# Minibinder replacements against protein-L-isoaspartate O-methyltransferase

The target is protein-L-isoaspartate O-methyltransferase from Myxococcales.

Target sequence: MIDAATDPDRAARVALVRDVERQLGPFDARQMQAMIDVDRRLFVRPRDRSRAYEDTPLPLDDTGDATISAPHAYLLTFRLLELGEGDRLVELGSGSGYGAALASAIVGPRGAVRTIEIDPELAAWSARTLAGRSNVTTFEADAVASTDLWDGFEKVACTFAVDRVPEAWLRALPDGGTLVAPVGPGDEQRLVRVVRDGDALAWSDHGGVRYVKNRAVT

Starting binder sequence: MSLEFEVDGDRYAVLDAILDVSMRFRRRFRDRLLVSEISFVLQDTPDGRIRVTVDVDFELRRGGGSSSLSASDSEELEREFLDEVRERLLSR

Predicted complex (target, then binder):
Amino acid sequence: MIDAATDPDRAARVALVRDVERQLGPFDARQMQAMIDVDRRLFVRPRDRSRAYEDTPLPLDDTGDATISAPHAYLLTFRLLELGEGDRLVELGSGSGYGAALASAIVGPRGAVRTIEIDPELAAWSARTLAGRSNVTTFEADAVASTDLWDGFEKVACTFAVDRVPEAWLRALPDGGTLVAPVGPGDEQRLVRVVRDGDALAWSDHGGVRYVKNRAVT
Amino acid sequence: MSLEFEVDGDRYAVLDAILDVSMRFRRRFRDRLLVSEISFVLQDTPDGRIRVTVDVDFELRRGGGSSSLSASDSEELEREFLDEVRERLLSR
């Protein structure tokens, strides 16, 4: 492995991850390592690259309707999913592909990631950033209408806020499946975890968050 | 703290009601609540009702920078929350 001269920003990513763990940990070592190894600078707008290692969301367009989530938001989601080697994950909302790239590294070659993006420009962007990852498949589609893409996948991560979890998502979650999503209006959003156990739904609330809402239908 | 009871209705309507109570309660006590972990299980019963199990675990903000907050203070808010859930789901 070549040292800091070939990845000069690795130390900054290590520092970011250690700071997030100090504030919000513990996190799984494989999940933290993915955030060190996947260079967030490759997933932000060129104008924002100097801020890529701040623990903050950054805009992905000039309107602010799309963002890359804060680093801690990804780690909280992966912890709640217990995302690990061999898992199969559906990501709702690809953005620039950062979340899927992290998940790809976490689940490894025996796992799989499907990432779904409704916005054509973001879908094209994420397809480019994810092209080298053989365990990732990208889809341009409406996540609410695409639960057929969950077949064979037990873990679901939503990266945009919804007012409530769509009933279709709850019905599509397989037995033993886990969904993590930010739920609620405006500044009252909560990060929730839903587990299906047969006909039972187990719902737990994991704190306040602030994600962007999904894009409106055009 | 935990509460279990059965109600009539649609499982998703019950879900929505619990979430509404949760949001309103957190807004009302935002200055006192440091942690408000709320979880619940909704399960269809053979006789067509919904079994509701609600578990809460609240942690309060320190009011004087001390560890003098007692378990009974958080338990009082937990009880109040569970009472509101029960009242909301059992009333029309």

Every structure and outcome here is a computed prediction, with no experimental confirmation.

## Step 1: p.Ser39Ala

Ser39, on the binder's second strand, rests against target Ser204. The p.Ser39Ala form is predicted to grip the target less tightly, so the starting sequence remains the working design.

Alanine touches target Ala202 instead, and the binder shifts, losing the backbone hydrogen bonds from its Ile38 and Phe40 to target Asp205 and Trp203. The serine may help keep the paired strands aligned.

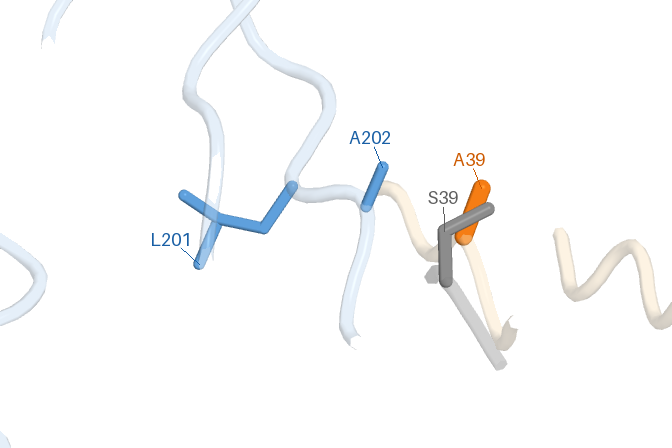
Close-up of p.Ser39Ala near target Leu201 and Ala202, with the old binder laid onto the new pose, the old side chain gray, the new one orange and target residues blue. Here and below, any dashes link polar atoms that lie close in one sampled model; a bond that most other predictions lack is treated as absent in the text.

## Step 2: p.Phe40Arg

Binder Phe40 lies against target Trp203 and hydrogen-bonds to it through the backbone. Placed in the working design, p.Phe40Arg shifts predicted binding very unfavorably and is dropped.

No reliable complex emerges. Arginine could make the same backbone bond, so the likelier trouble is a charge where a hydrophobic side chain covered the tryptophan.

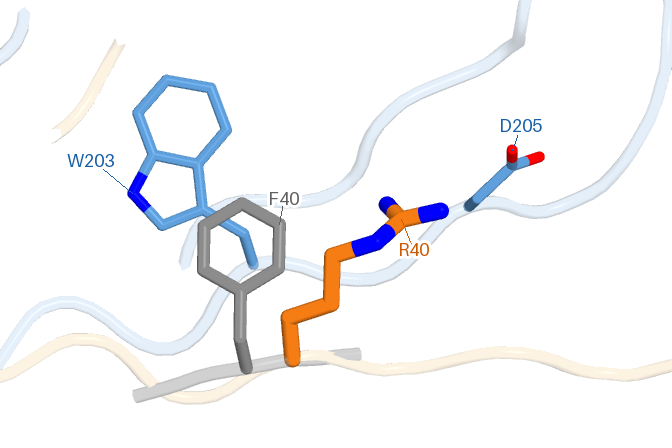
Close-up of p.Phe40Arg with target Trp203 and Asp205.

## Step 3: p.Leu15His + p.Leu42Trp + p.Asp44Asn

Leu15, in the binder's first helix, contacts target Trp203. On the binder's strand, Leu42 makes a backbone bond to target Leu201, and Asp44 grazes target Asp199. The expected effect on affinity is detrimental, and the set is discarded.

His15 reaches target Arg164 as well as Trp203, Trp42 keeps the backbone bond and leans on Leu201 and Trp203, and Asn44 changes little. Crowding or added polarity around Trp203 may outweigh the new contacts, though no single replacement can be blamed.

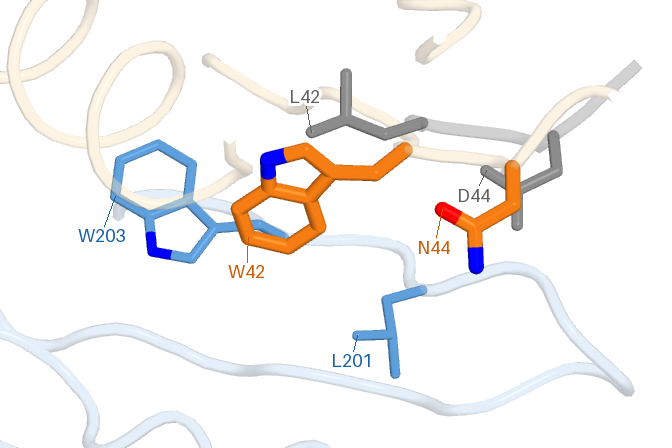
Close-up of p.Leu42Trp + p.Asp44Asn with target Leu201 and Trp203.

## Step 4: p.Arg11His

Arg11, on the binder's first helix, hydrogen-bonds to the backbone of target Asp199 and sits near the like charge of target Arg196. With p.Arg11His, the modelled grip loosens sharply, and arginine stays.

The binder finds no dependable placement. Histidine may be too short to make that bond and too polar to offer useful packing in exchange, but there are no contacts to check this against.

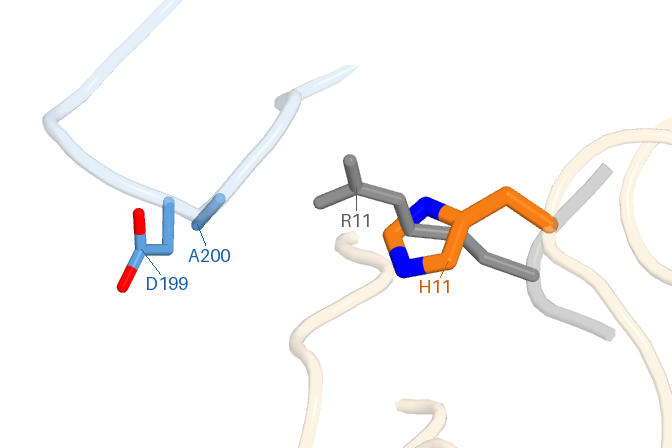
Close-up of p.Arg11His with target Asp199 and Ala200.

## Step 5: p.Arg27Tyr

Farther along that helix, binder Arg27 forms a salt bridge with target Glu188. Relative to the working design, p.Arg27Tyr is predicted to disfavor complex formation, and it is set aside.

Tyrosine makes no lasting contact with the target, and binder Met23 comes away from target Pro185. The charge pair probably holds this end of the helix against the target's loop.

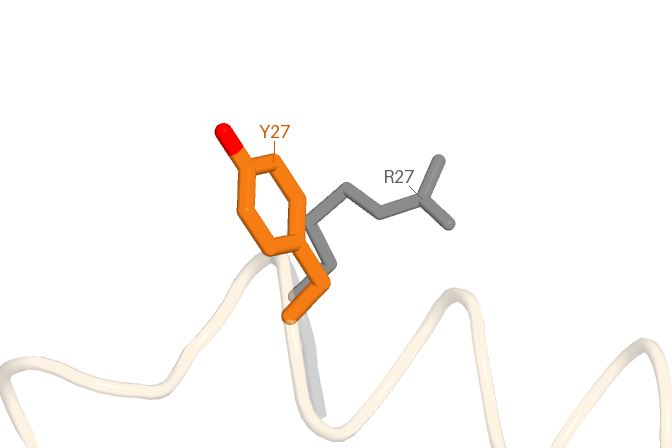
Close-up of p.Arg27Tyr, with the old binder laid onto the new pose and no target residue near enough to draw.

## Step 6: p.Tyr12Lys

Binder Tyr12 nestles against Glu167, Leu170 and Arg171 on a target helix. The p.Tyr12Lys form is expected to hold the target far less tightly and goes no further.

The prediction settles on no trustworthy arrangement. Lysine might pair with Glu167, but it lacks the broad ring that seems to suit the leucine and the aliphatic stems of its charged neighbors.

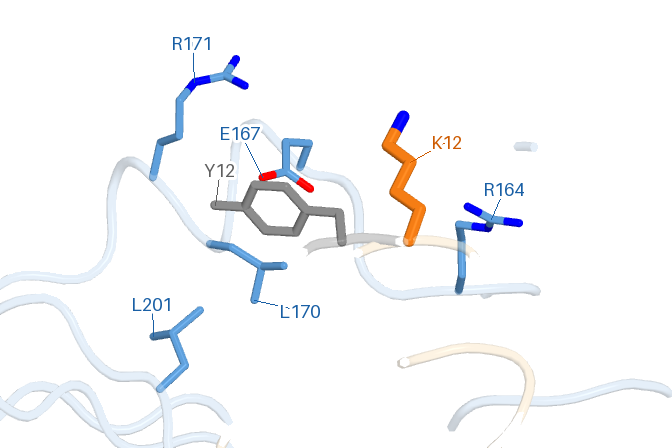
Close-up of p.Tyr12Lys with target Arg164, Glu167, Leu170, Arg171 and Leu201.

## Step 7: p.Glu37Ser + p.Phe40Trp + p.Gln43Asn

Along the binder's strand, Glu37 has no persistent target contact, Phe40 covers target Trp203, and Gln43 meets target Ala200. Together, the replacements shift computed binding very unfavorably, and none is kept.

Again there is no credible complex to inspect. Tryptophan may be too bulky at position 40, but either accompanying replacement could also be responsible.

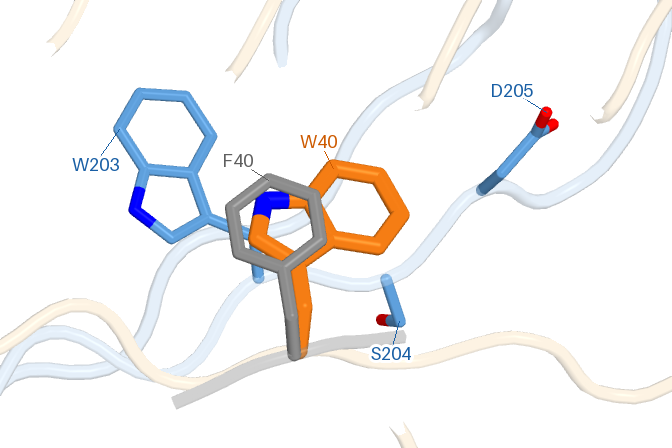
Close-up of p.Phe40Trp with target Trp203, Ser204 and Asp205.

## Step 8: p.Leu19Met

Leu19 reaches from the binder's first helix to target Trp203. The predicted effect of p.Leu19Met on affinity is beneficial, and this becomes the working design.

Methionine keeps the tryptophan contact, while binder Asp44 gains a backbone hydrogen bond to target Asp199. A flexible, unbranched side chain may fit the ring more comfortably and let the strand pairing extend, although that link is indirect.

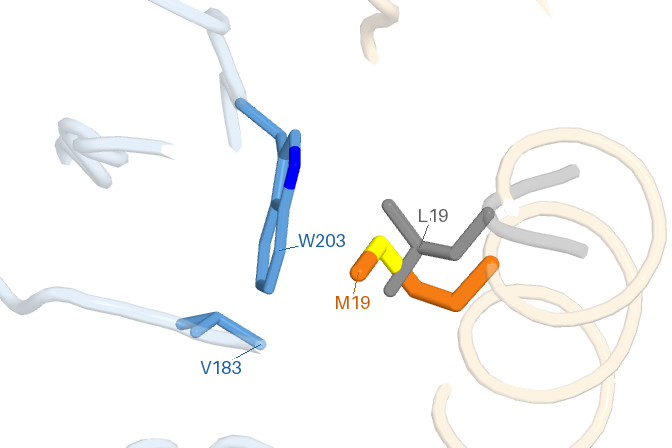
Close-up of p.Leu19Met with target Val183 and Trp203.

## Step 9: p.Met23Phe

A helical turn away, binder Met23 rests on target Pro185. With p.Met23Phe, the modelled grip stays about as it was, so methionine is retained.

The ring lies against target Val183 and Gly184 instead. This looks like an even exchange of largely nonpolar contacts, in a spot with room for different shapes.

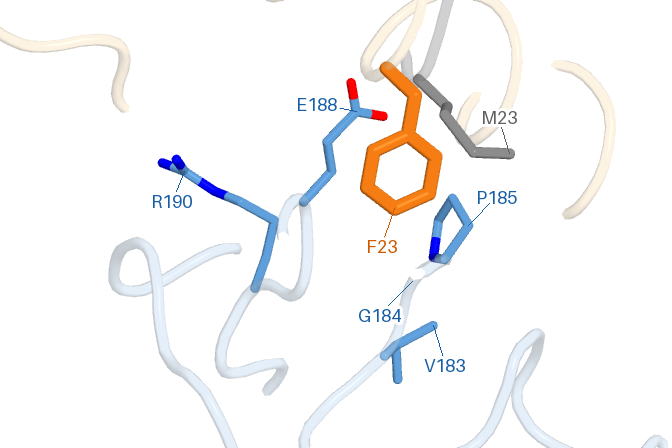
Close-up of p.Met23Phe with target Val183, Gly184, Pro185, Glu188 and Arg190.

## Step 10: p.Arg24Ala

Arg24 belongs to the same binder helix but makes no sustained contact with the target. Relative to the working design, p.Arg24Ala is predicted to favor complex formation, and it is carried forward alongside Met19.

Alanine does not engage the target either, so contacts cannot explain the gain. It may steady the helix or relieve repulsion among the binder's nearby arginines.

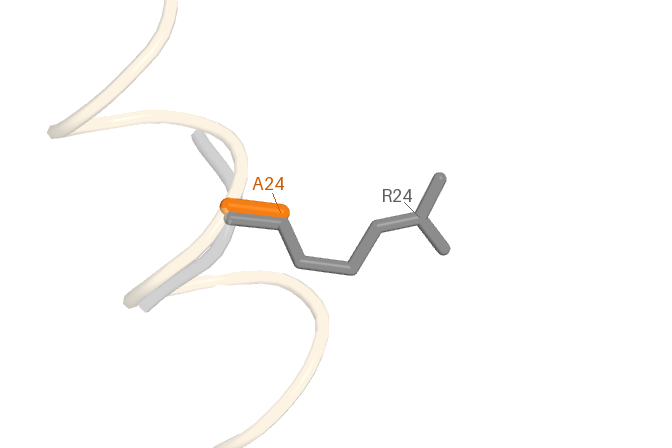
Close-up of p.Arg24Ala, with no target residue near enough to draw.

## Step 11: p.Tyr12Arg + p.Arg26His + p.Val41Leu

Binder Tyr12 covers target Glu167, Leu170 and Arg171. Binder Arg26 forms a salt bridge with target Asp205 while lying against the like-charged Arg190, and binder Val41 touches target Ala202. This form is predicted to grip far less tightly and is rejected.

Arg12 forms a salt bridge with Glu167 but gives up Leu170 and Arg171. His26 merely touches Asp205, and Leu41 moves to target Asp199 and Ala200. The whole binder shifts, separating its Ser39 from target Ser204. The causes are entangled, but the result agrees with step 6 in suggesting that a positive charge cannot stand in for the tyrosine ring.

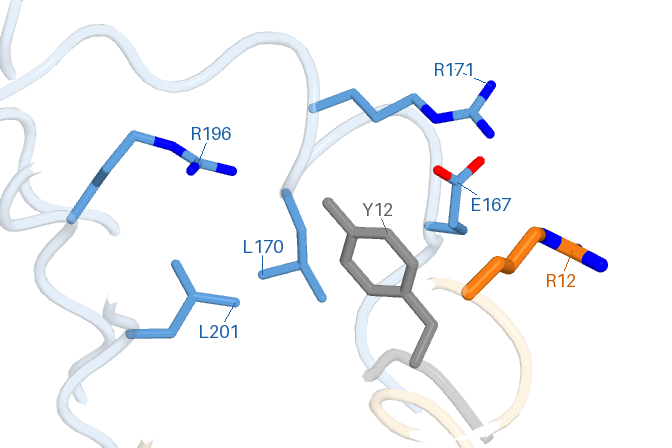
Close-up of p.Tyr12Arg with target Glu167, Leu170, Arg171, Arg196 and Leu201.

## Step 12: p.Arg26Tyr + p.Arg27Lys + p.Ile38His

Binder Arg26 and Arg27 form salt bridges with target Asp205 and Glu188, respectively, and binder Ile38 bonds to Asp205 through the backbone. In the working design, these replacements shift expected binding unfavorably, so they are left out.

Tyr26 lies against Glu188 and hydrogen-bonds to target Arg190, as binder Ser36 now also does. Lys27 touches Glu188 without a salt bridge. His38 keeps the backbone bond and adds contact with target Trp203 and Asp205. The new interactions apparently fail to repay the lost charge pairs, though the individual costs are unknown.

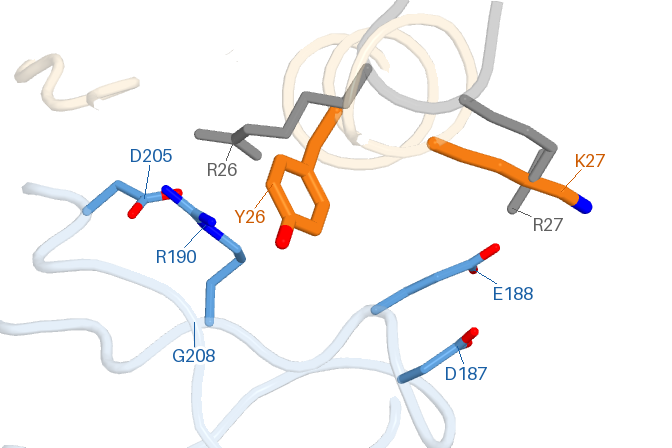
Close-up of p.Arg26Tyr + p.Arg27Lys with target Asp187, Glu188, Arg190, Asp205 and Gly208.

## Step 13: p.Arg11Phe + p.Phe40Leu + p.Asp44Glu

In the working design, Arg11 bonds to the backbone of target Asp199 and touches target Leu201. Binder Phe40 covers target Trp203, and binder Asp44 now sits near the like charge of Asp199 without its backbone bond. Essentially no effect on affinity is expected, and the working design stands.

Phe11 loses the hydrogen bond but keeps Leu201 and removes a charge near target Arg196. Leu40 preserves the backbone bond and packing with Trp203, and Glu44 makes a backbone bond to Asp199. Gains may mask losses, but in this combination nonpolar side chains serve at both 11 and 40.

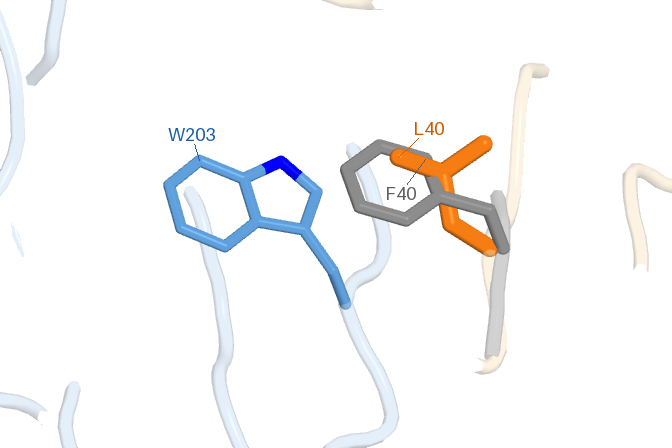
Close-up of p.Phe40Leu with target Trp203.

## Step 14: p.Leu15Ile

At this stage, binder Leu15 only brushes target Leu170. With p.Leu15Ile, the computed grip loosens, and leucine is kept.

Isoleucine contacts target Trp203, so the contacts alone do not account for the decline. Branching next to the backbone suits a helix less well and may disturb the local fit.

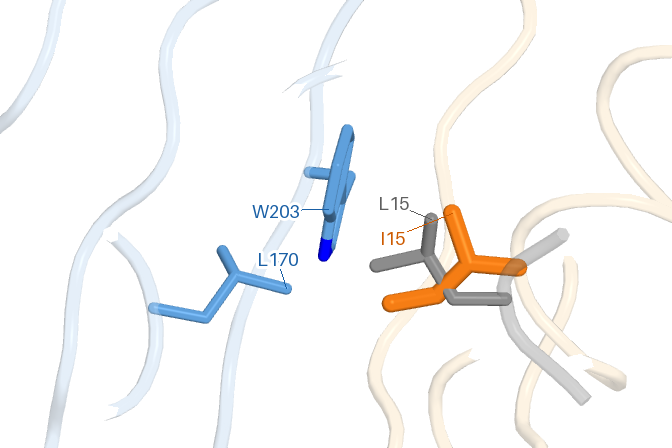
Close-up of p.Leu15Ile with target Leu170 and Trp203.

## Step 15: p.Leu34Lys + p.Ile38Val + p.Asp44Pro

On the binder's strand, Leu34 has no regular target contact, Ile38 makes its backbone bond to target Asp205, and Asp44 lies near target Asp199. The combination is predicted to favor complex formation, and all three replacements join the working design.

Lys34 stays clear of the target, Val38 keeps the backbone bond, and Pro44 settles against Asp199, while a salt bridge from binder Arg30 to target Glu188 disappears. Removing repulsion at position 44 could help, as could proline's rigidity. However, asparagine also removed that charge in step 3, within a set that fared worse, and nothing isolates proline's share.

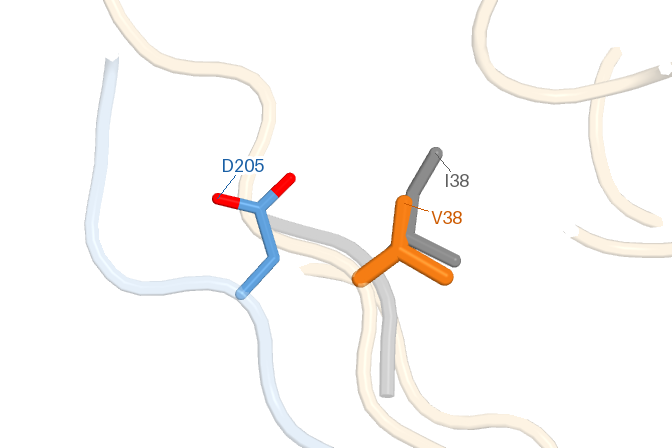
Close-up of p.Ile38Val with target Asp205.

## Step 16: p.Met23Leu + p.Arg26Val + p.Ile50Val

Binder Met23 touches target Pro185, binder Arg26 pairs with target Asp205 beside Arg190, and Ile50, on the binder's third strand, has no stable target contact. This form is predicted to grip about as tightly and is not adopted.

Leu23 moves to target Arg190 and Trp203, Val26 only skims Arg190 and Asp205, and Val50 remains out of contact. Binder Tyr12 gains a hydrogen bond to target Arg196, while binder Val41 and Gln43 lose target Ala202 and Ala200. The salt bridge at 26 thus seems dispensable here, perhaps because repulsion from Arg190 leaves with it.

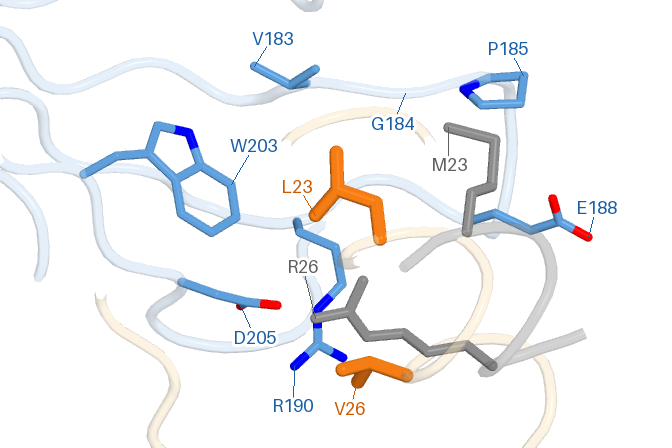
Close-up of p.Met23Leu + p.Arg26Val with target Val183, Gly184, Pro185, Glu188, Arg190, Trp203 and Asp205.

## The final design and what the target favors

The best design comes from step 15 and carries p.Leu19Met + p.Arg24Ala + p.Leu34Lys + p.Ile38Val + p.Asp44Pro. Its interface is confidently modelled, and its predicted binding is far better than at the start.

Final binder sequence: MSLEFEVDGDRYAVLDAIMDVSMAFRRRFRDRLKVSEVSFVLQPTPDGRIRVTVDVDFELRRGGGSSSLSASDSEELEREFLDEVRERLLSR

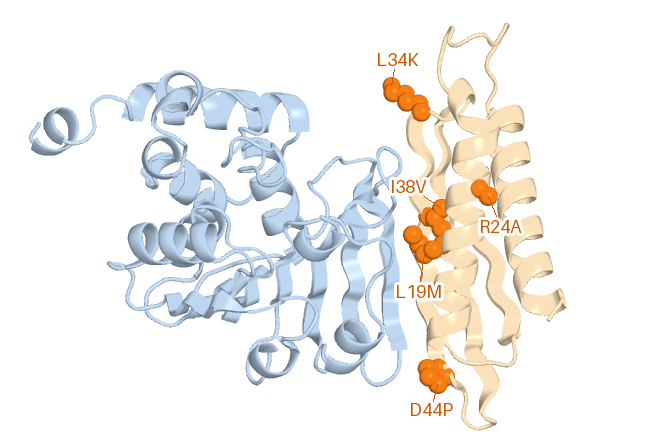
The whole final complex, with the target pale blue, the binder pale orange and side chains that differ from the start shown as orange spheres.

The predictions favor a binder that lays a strand along the target's exposed strand edge, with backbone bonds from positions 38, 40 and 42 to target Asp205, Trp203 and Leu201. Serine is preferred to alanine at 39, and valine at 38 and proline at 44 fit as part of a set. Target Trp203 wants hydrophobic company: leucine at binder position 15, methionine at 19, and phenylalanine, or possibly leucine, at 40.

Along the binder's helix, the predictions favor Tyr12 against target Glu167, Leu170 and Arg171, and Arg27 paired with target Glu188. Binder Asp16 pairs with target Arg164, though it is never varied. Position 11 takes arginine or, in combination, phenylalanine. Position 23 accepts several hydrophobic shapes, Arg26 can be replaced in some contexts, and alanine is favored at 24 despite making no contact.

The choices to avoid are a positive charge at 12 or 40, histidine at 11, isoleucine at 15 and tyrosine at 27. Extra bulk around target Trp203 is also suspect, although that evidence comes only from combined replacements.